Tuning a minibinder for an FMN-binding domain-containing protein

The target is an FMN-binding domain-containing protein from Fusobacteriaceae.

Target sequence: MKKLITGIFILGSLTAFAGQFRDGVYRGVFVSGQETQVEVQFKLTDDVISATKYRTLFYKGQDYLKNESLKDQKEKFEAALNSTQGKKIDEALETLYKPEDIPRAGASVRASKIRAAMQNAINNGVYTPDK

Starting binder: SVKEEIRRDIKLMKRRLKDPNLSKKLRKMIKFLIMVGKRALADPDMNANQLKVIADTIAEALAQ

Here is the predicted structure of the unmutated complex.
């Protein structure tokens, strides 16, 4: 019976670890030599994503944040990133990993870059200017 | 430092662009990565792990 009581306390401790990314702003980047740079910013509150945006969005040599002729494709990038809002970060990363759950094939390619940038953001921790 | 590494590698990439035998594909990659490196150095909000990703990508390109 002591092991059952110990197991319950351990489960309670595991519950205390759930949702343990610090609240704050996160910034991350993906870069490749194929003229792609994706920098994202988002906020975590109790592990829940909000306020997603791109700080840099170069894709295949095109600056999607500055080129008005790319507005339709930029909206697809924004839809993919913004679909993570309201989800816990671990759930969002899993969704971006499974491209069949994201509508359209072009969205799946965008999702992999977004996932990499968001994972980098989590690895960096809460944003600080001189880190 | 990572910033000094990026500065050094930008100089190497600029020198590489003077090679008349540089392929069209590699030339485009290097021009893009020079821009990425310069923007990273000018950005006061870039953190160390972001700089590391950029530095490693540049180093891989220079190894080609």
């Amino acid at each position: 019976m002591k092991k059952l009581i110990t197991g319950i306390f351990i489960l309670g401790s595991l519950t205390a670890f759930a949702g343990q990314f610090r609240d704050g702003v996160y910034r991350g980047v993906f870069v490749s030599g194929q003229e792609t740079q994706v920098e994202v910013q988002f906020k975590l509150t109790d592990d829940v994503i909000s306020a997603t945006k791109y700080r840099t969005l170069f894709y295949k040599g095109q600056d999607y944040l500055k080129n008005e002729s790319l507005k339709d494709q930029k909206e697809k990038f924004e839809a993919a990133l913004n679909s993570t809002q309201g989800k816990k970060i671990d759930e969002a990363l899993e969704t971006l990993y499974k491209p069949e759950d994201i509508p359209r094939a072009g969205a799946s390619v965008r999702a992999s870059k977004i996932r990499a940038a968001m994972q980098n953001a989590i690895n960096n921790g809460v944003y600080t200017p001189d880190k | 430092s990572v910033k000094e590494e990026i500065r050094r590698d930008i100089k190497l990439m600029k020198r590489r662009l003077k090679d008349p035998n540089l392929s069209k594909k590699l030339r485009k990659m290097i021009k893009f990565l020079i821009m990425v490196g310069k923007r990273a150095l000018a950005d006061p909000d870039m953190n160390a792990n972001q700089l590391k990703v950029i530095a490693d990508t540049i180093a891989e390109a220079l190894a080609q």

Nothing here has been measured in a laboratory: all structures and effects on binding are computed predictions.

1. What happens when p.Leu33Asn puts a polar amide in the binder's second helix? The starting design has no reliable placement on the target, so Leu33 has no known partners. The variant is predicted to bind worse. Its placement is also uncertain, so contacts cannot explain the result.

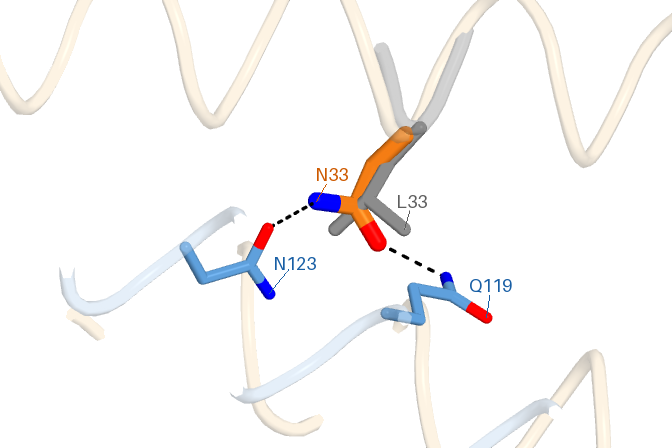
The p.Leu33Asn edit near target Gln119 and Asn123, with the old binder laid onto the new pose (old side chain gray, new orange, target residues blue). These views use one predicted model apiece and draw its polar contacts as dashes; some don't hold up in repeat predictions, and the text doesn't count them.

2. Next door, can p.Phe32Leu exchange an aromatic ring, also without known partners, for a smaller hydrophobic group? Predicted affinity falls relative to the start. No dependable interface emerges to show why.

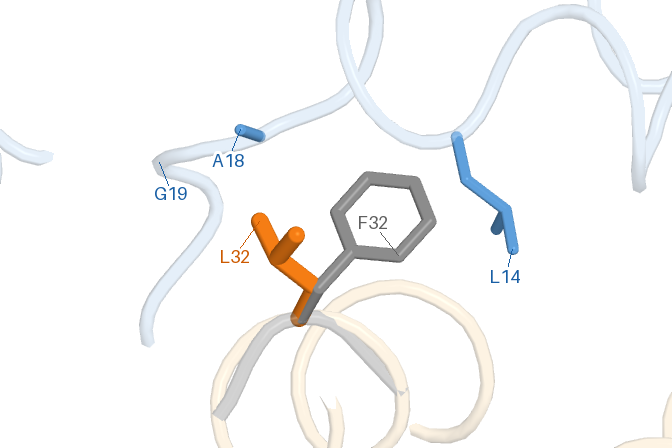
The p.Phe32Leu edit near target Leu14, Ala18 and Gly19, overlaid in the new pose.

3. How much does one carbon matter? In the binder's third helix, p.Ile54Val shortens a branched side chain whose contacts are undefined. The edit is expected to reduce affinity, for reasons the unsettled complex does not reveal.

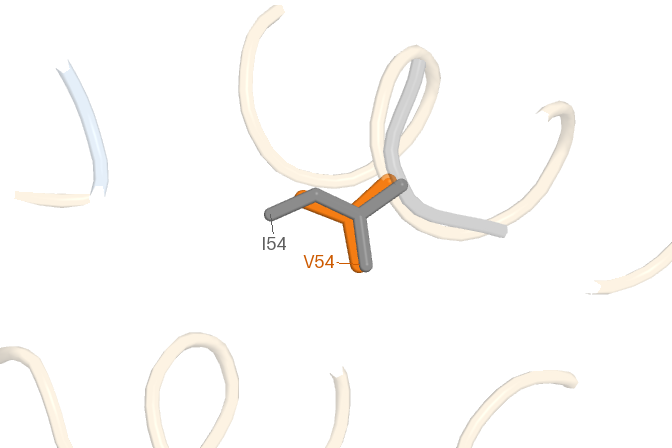
The p.Ile54Val edit, overlaid in the new pose, with no target residue close enough to draw.

4. What if p.Asp43Asn removes a negative charge from a binder loop, where the aspartate has no assignable partner? This is predicted to be damaging. The two side chains have similar shapes, so charge may matter, but no trustworthy contacts confirm it.

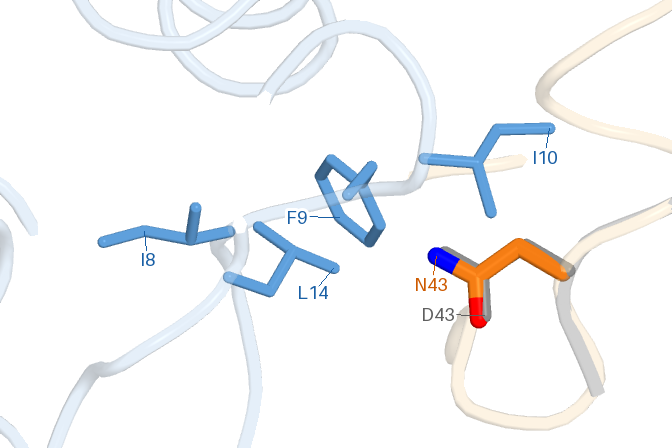
The p.Asp43Asn edit near target Ile8, Phe9 and Ile10, overlaid in the new pose.

5. How does the binder respond when p.Val36Asn makes its second helix more polar and p.Gln50Met makes its third less so? Neither old residue has established contacts. Together the edits lower predicted affinity. The docking remains unclear, and their effects cannot be separated.

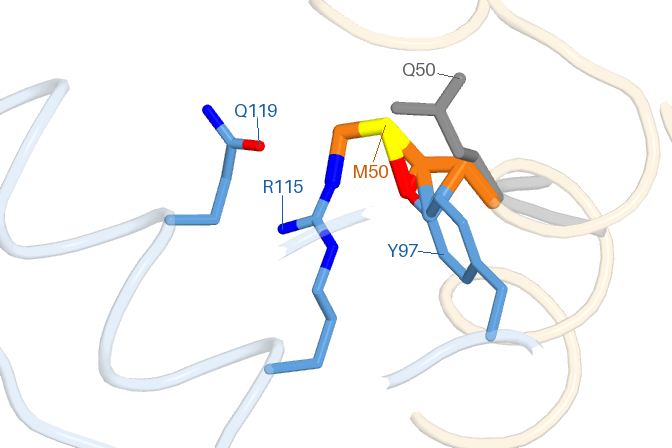
The p.Gln50Met edit near target Tyr97, Arg115 and Gln119, overlaid in the new pose.

6. Would a polar ring suit binder position 32? With the phenylalanine's partners still unknown, p.Phe32His adds hydrogen-bonding atoms while keeping aromatic character. The design is predicted to bind worse, and its position is too uncertain to supply a reason.

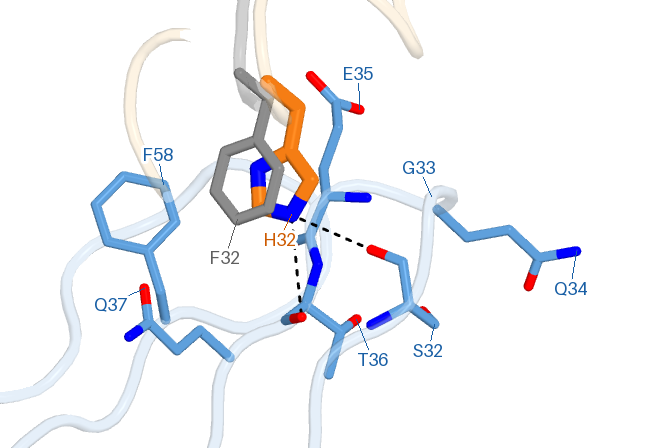
The p.Phe32His edit with target Glu35, Thr36 and Phe58.

7. What does a positive charge do in the third helix, where p.Gln50Arg replaces a glutamine with no defined contacts? Predicted affinity falls, again without an interpretable interface. The starting sequence remains the best design so far.

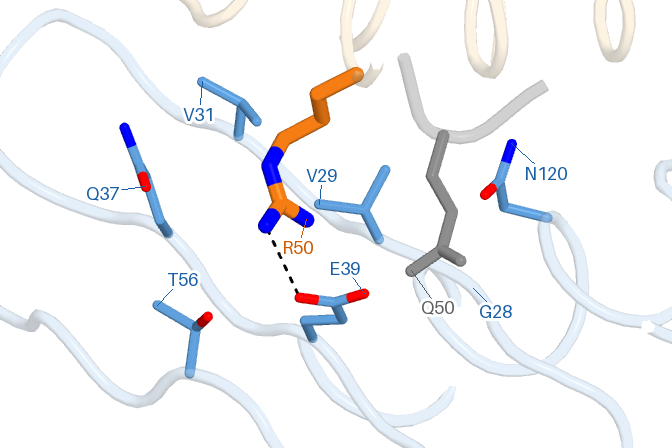
The p.Gln50Arg edit with target Val29, Val31, Gln37 and Glu39.

8. What does a hydroxyl do in the same helix, where p.Ala48Ser replaces an alanine with no defined contacts? Predicted affinity rises, and the edit is carried forward. The binder now takes a credible position, with Ser48 hydrogen-bonding to target Asp130 through both backbone and side chain. A backbone amide and a hydroxyl can jointly hold a carboxylate, which probably helps anchor this end of the helix.

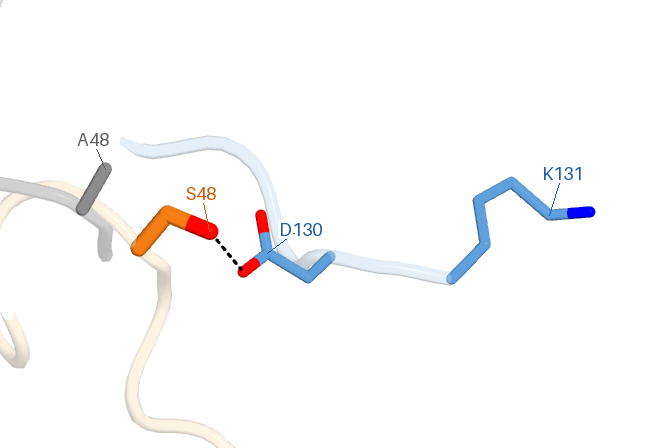
The p.Ala48Ser edit with target Asp130 and Lys131.

9. How does p.Phe32Leu fare with Ser48 in place? Binder Phe32 now rests against target Glu35, Thr36 and Phe58. The variant is predicted to bind far worse than the best design so far, and it loses its defined placement. Leucine is hydrophobic too, but presumably cannot reproduce the ring's broad, flat surface.

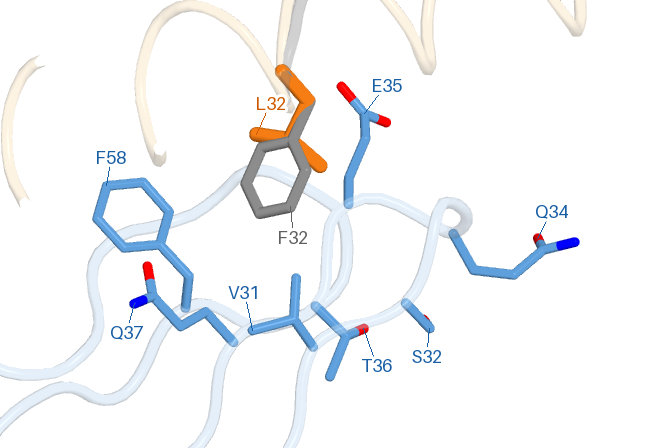
The p.Phe32Leu edit, laid onto the earlier pose, with target Glu35, Thr36 and Phe58.

10. What follows from combining p.Asp43Asn and p.Gln50Leu? Binder Asp43 forms a salt bridge with target Arg55, while binder Gln50 hydrogen-bonds to target Glu39. The pair is expected to reduce affinity greatly, and no reliable interface remains. Asparagine lacks the charge for the first interaction and leucine the polar atoms for the second, so either loss could be responsible.

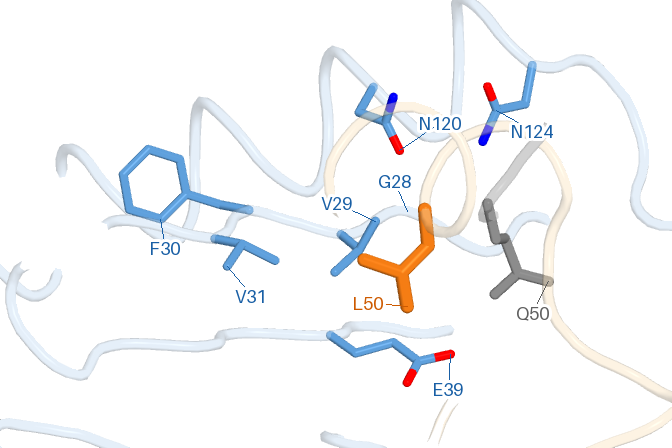
The p.Gln50Leu edit, laid onto the earlier pose, with target Val29, Val31 and Glu39.

11. Can p.Asp45Asn neutralize a binder loop residue that hydrogen-bonds through its backbone to target Arg27 and Tyr127? Predicted affinity falls sharply, and the docking becomes uncertain. Those bonds do not explain it, since asparagine has the same backbone. The aspartate may help shape the loop or attract the nearby arginine.

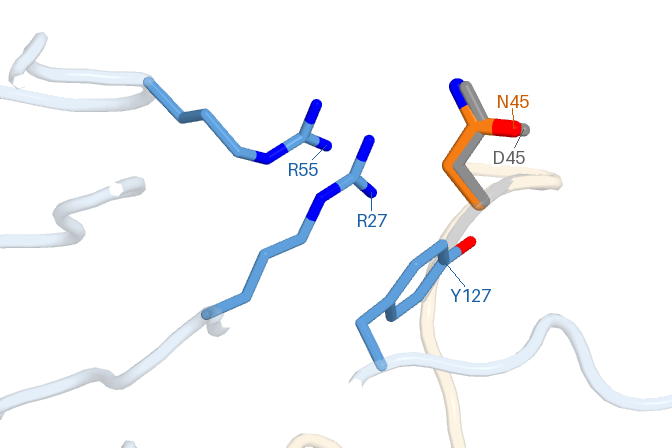
The p.Asp45Asn edit, laid onto the earlier pose, with target Arg27, Arg55 and Tyr127.

12. Would something small and polar suit the patch of target Glu35, Thr36 and Phe58 that binder Phe32 covers? The edit, p.Phe32Ser, is predicted to be severely damaging and leaves the binder without a settled position. Taken with leucine and histidine, this suggests that the site favors a ring that is both large and nonpolar.

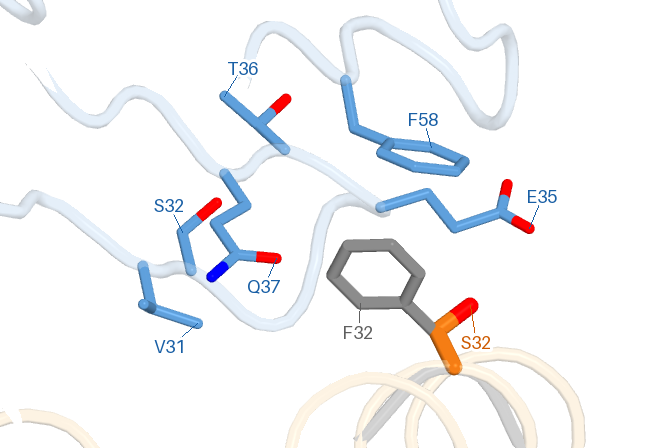
The p.Phe32Ser edit, laid onto the earlier pose, with target Glu35, Thr36 and Phe58.

13. What if the binder loop takes both p.Asp43Val and p.Asn47Arg? Its Asp43 pairs with target Arg55, and its Asn47 lies against target Tyr127 while hydrogen-bonding to the backbone of target Thr128. This design is predicted to bind much worse, and its contacts cannot be assigned. Losing the salt bridge or disturbing the asparagine's fit could each contribute, but this step isolates neither.

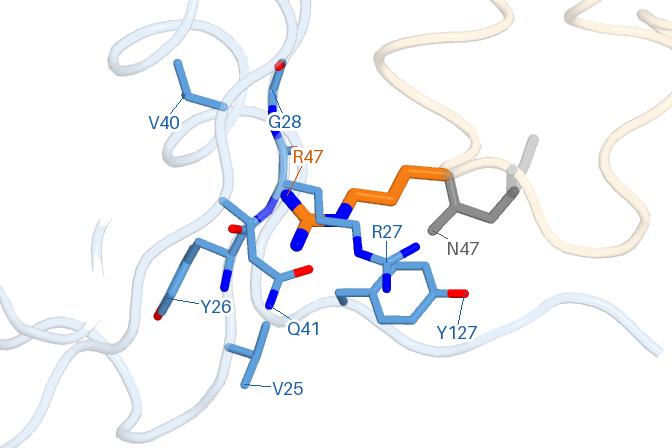
The p.Asn47Arg edit, laid onto the earlier pose, with target Tyr26, Arg27 and Tyr127.

14. Can another short polar residue stand in for binder Ser48, which hydrogen-bonds to target Asp130? With p.Ser48Asp, predicted affinity falls and the placement becomes unreliable. A carboxylate probably repels Asp130 and, like the original alanine, offers it no side-chain hydrogen-bond donor.

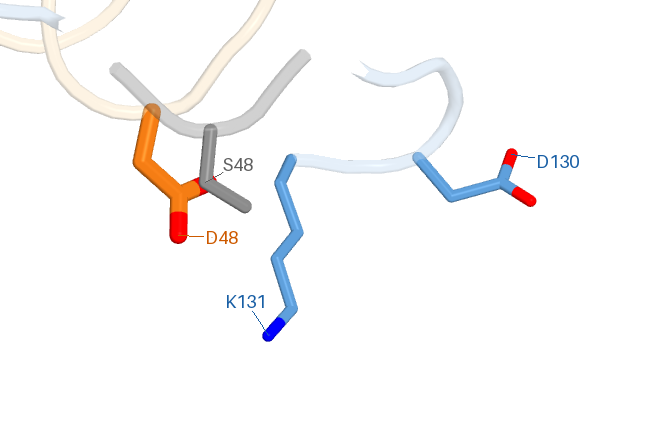
The p.Ser48Asp edit with target Asp130 and Lys131.

15. Binder Arg39, in the second helix, leans on target Phe58, so what happens when p.Arg39Phe offers that ring an aromatic neighbor? The edit is expected to reduce affinity substantially, and no clear binding arrangement survives. Arginine's reach or its positive charge, which can attract an aromatic face, may be what suits this spot.

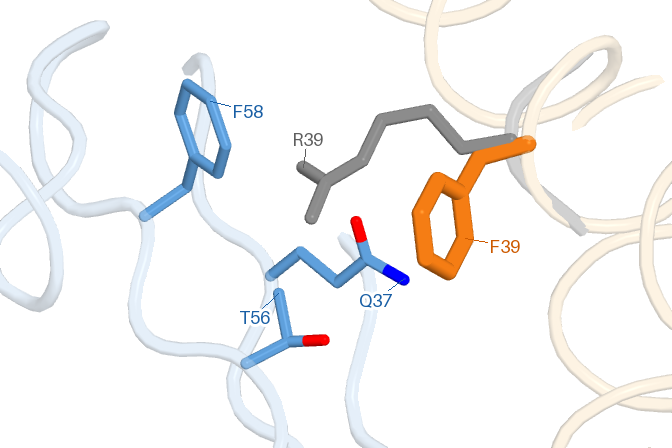
The p.Arg39Phe edit, laid onto the earlier pose, with target Gln37, Thr56 and Phe58.

16. Binder Met29, in the same helix, touches target Gly33, so what happens when p.Met29Glu makes it acidic? The edit is predicted to be advantageous and joins Ser48 in the best design so far. Glu29 still touches Gly33, while binder Leu33 gains contact with that glycine and binder Gln50 with target Val29. As the glutamate forms no salt bridge with the target, the benefit may come from a subtle reseating of the binder.

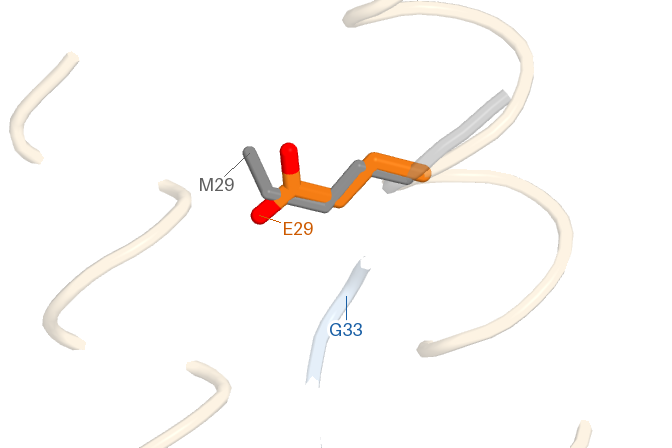
The p.Met29Glu edit with target Gly33.

17. What comes of adding opposite charges through p.Leu12Lys and p.Gln50Glu? Leu12, in the binder's first helix, makes no consistent target contact, whereas binder Gln50 sits against target Arg27 and Val29 and hydrogen-bonds to target Glu39. The pair is expected to enhance affinity greatly, and both edits are kept. Lys12 likewise has no steady partner. Glu50 retains the packing but trades the hydrogen bond for a salt bridge with target Arg55, and binder Asp43 no longer lies close to the like charge of target Glu39. Better charge matching is a plausible cause, though neither edit is tested alone.

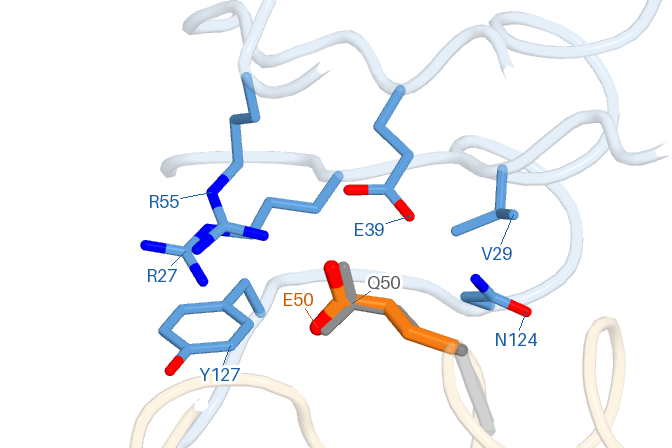
The p.Gln50Glu edit with target Arg27, Val29, Glu39 and Arg55.

18. Binder Ile54 only grazes target Val29, Val31, Gln37 and Glu39, so how does the longer, charged side chain of p.Ile54Lys fare? Predicted affinity falls steeply, and the edit is dropped. Lys54 does contact both valines and form a salt bridge with Glu39, but binder Lys28 loses its packing against target Glu35. The new contacts alone do not explain the fall. Since valine also lowers predicted affinity in step 3, isoleucine's shape may help position the helices.

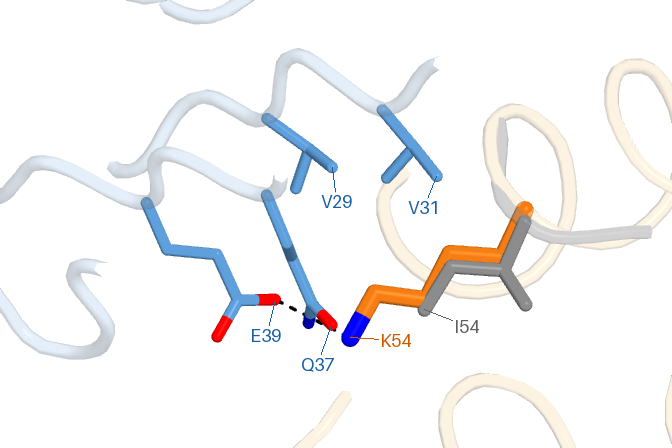
The p.Ile54Lys edit with target Val29, Val31, Gln37 and Glu39.

The best design overall carries p.Leu12Lys, p.Met29Glu, p.Ala48Ser and p.Gln50Glu. It is predicted to bind far better than the start, through a confidently modelled interface.

Final binder: SVKEEIRRDIKKMKRRLKDPNLSKKLRKEIKFLIMVGKRALADPDMNSNELKVIADTIAEALAQ

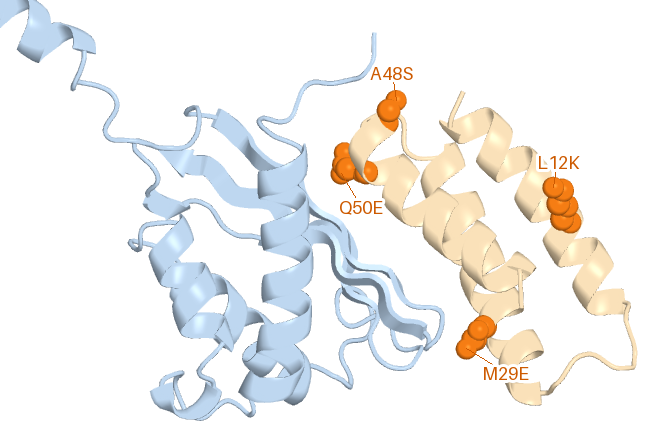
The final complex, with the target pale blue, the binder pale orange and side chains that differ from the start as orange spheres.

What does this target want from a binder? Along the binder's second helix, the predictions favor a large nonpolar ring at position 32 and arginine at 39, both against target Phe58, plus glutamate at 29 beside target Gly33. Binder Lys28 adds a salt bridge to target Glu35, and binder Val36 meets target Gln37.

In the binder's loop and third helix, they favor a small hydrogen-bond donor at 48 for target Asp130 and aspartate at 45. Acids at 43 and 50 for target Arg55, and asparagine at 47 against target Tyr127, also appear suitable, although that evidence comes mostly from paired edits. Binder Asn49, Val53 and Thr57 complete the surface against target Asn124, Val29 and Val31, respectively.

The predictions argue against shrinking binder Phe32, neutralizing the loop aspartates, facing target Asp130 with an acid, or replacing binder Arg39 or Ile54 merely because another side chain promises an attractive local contact.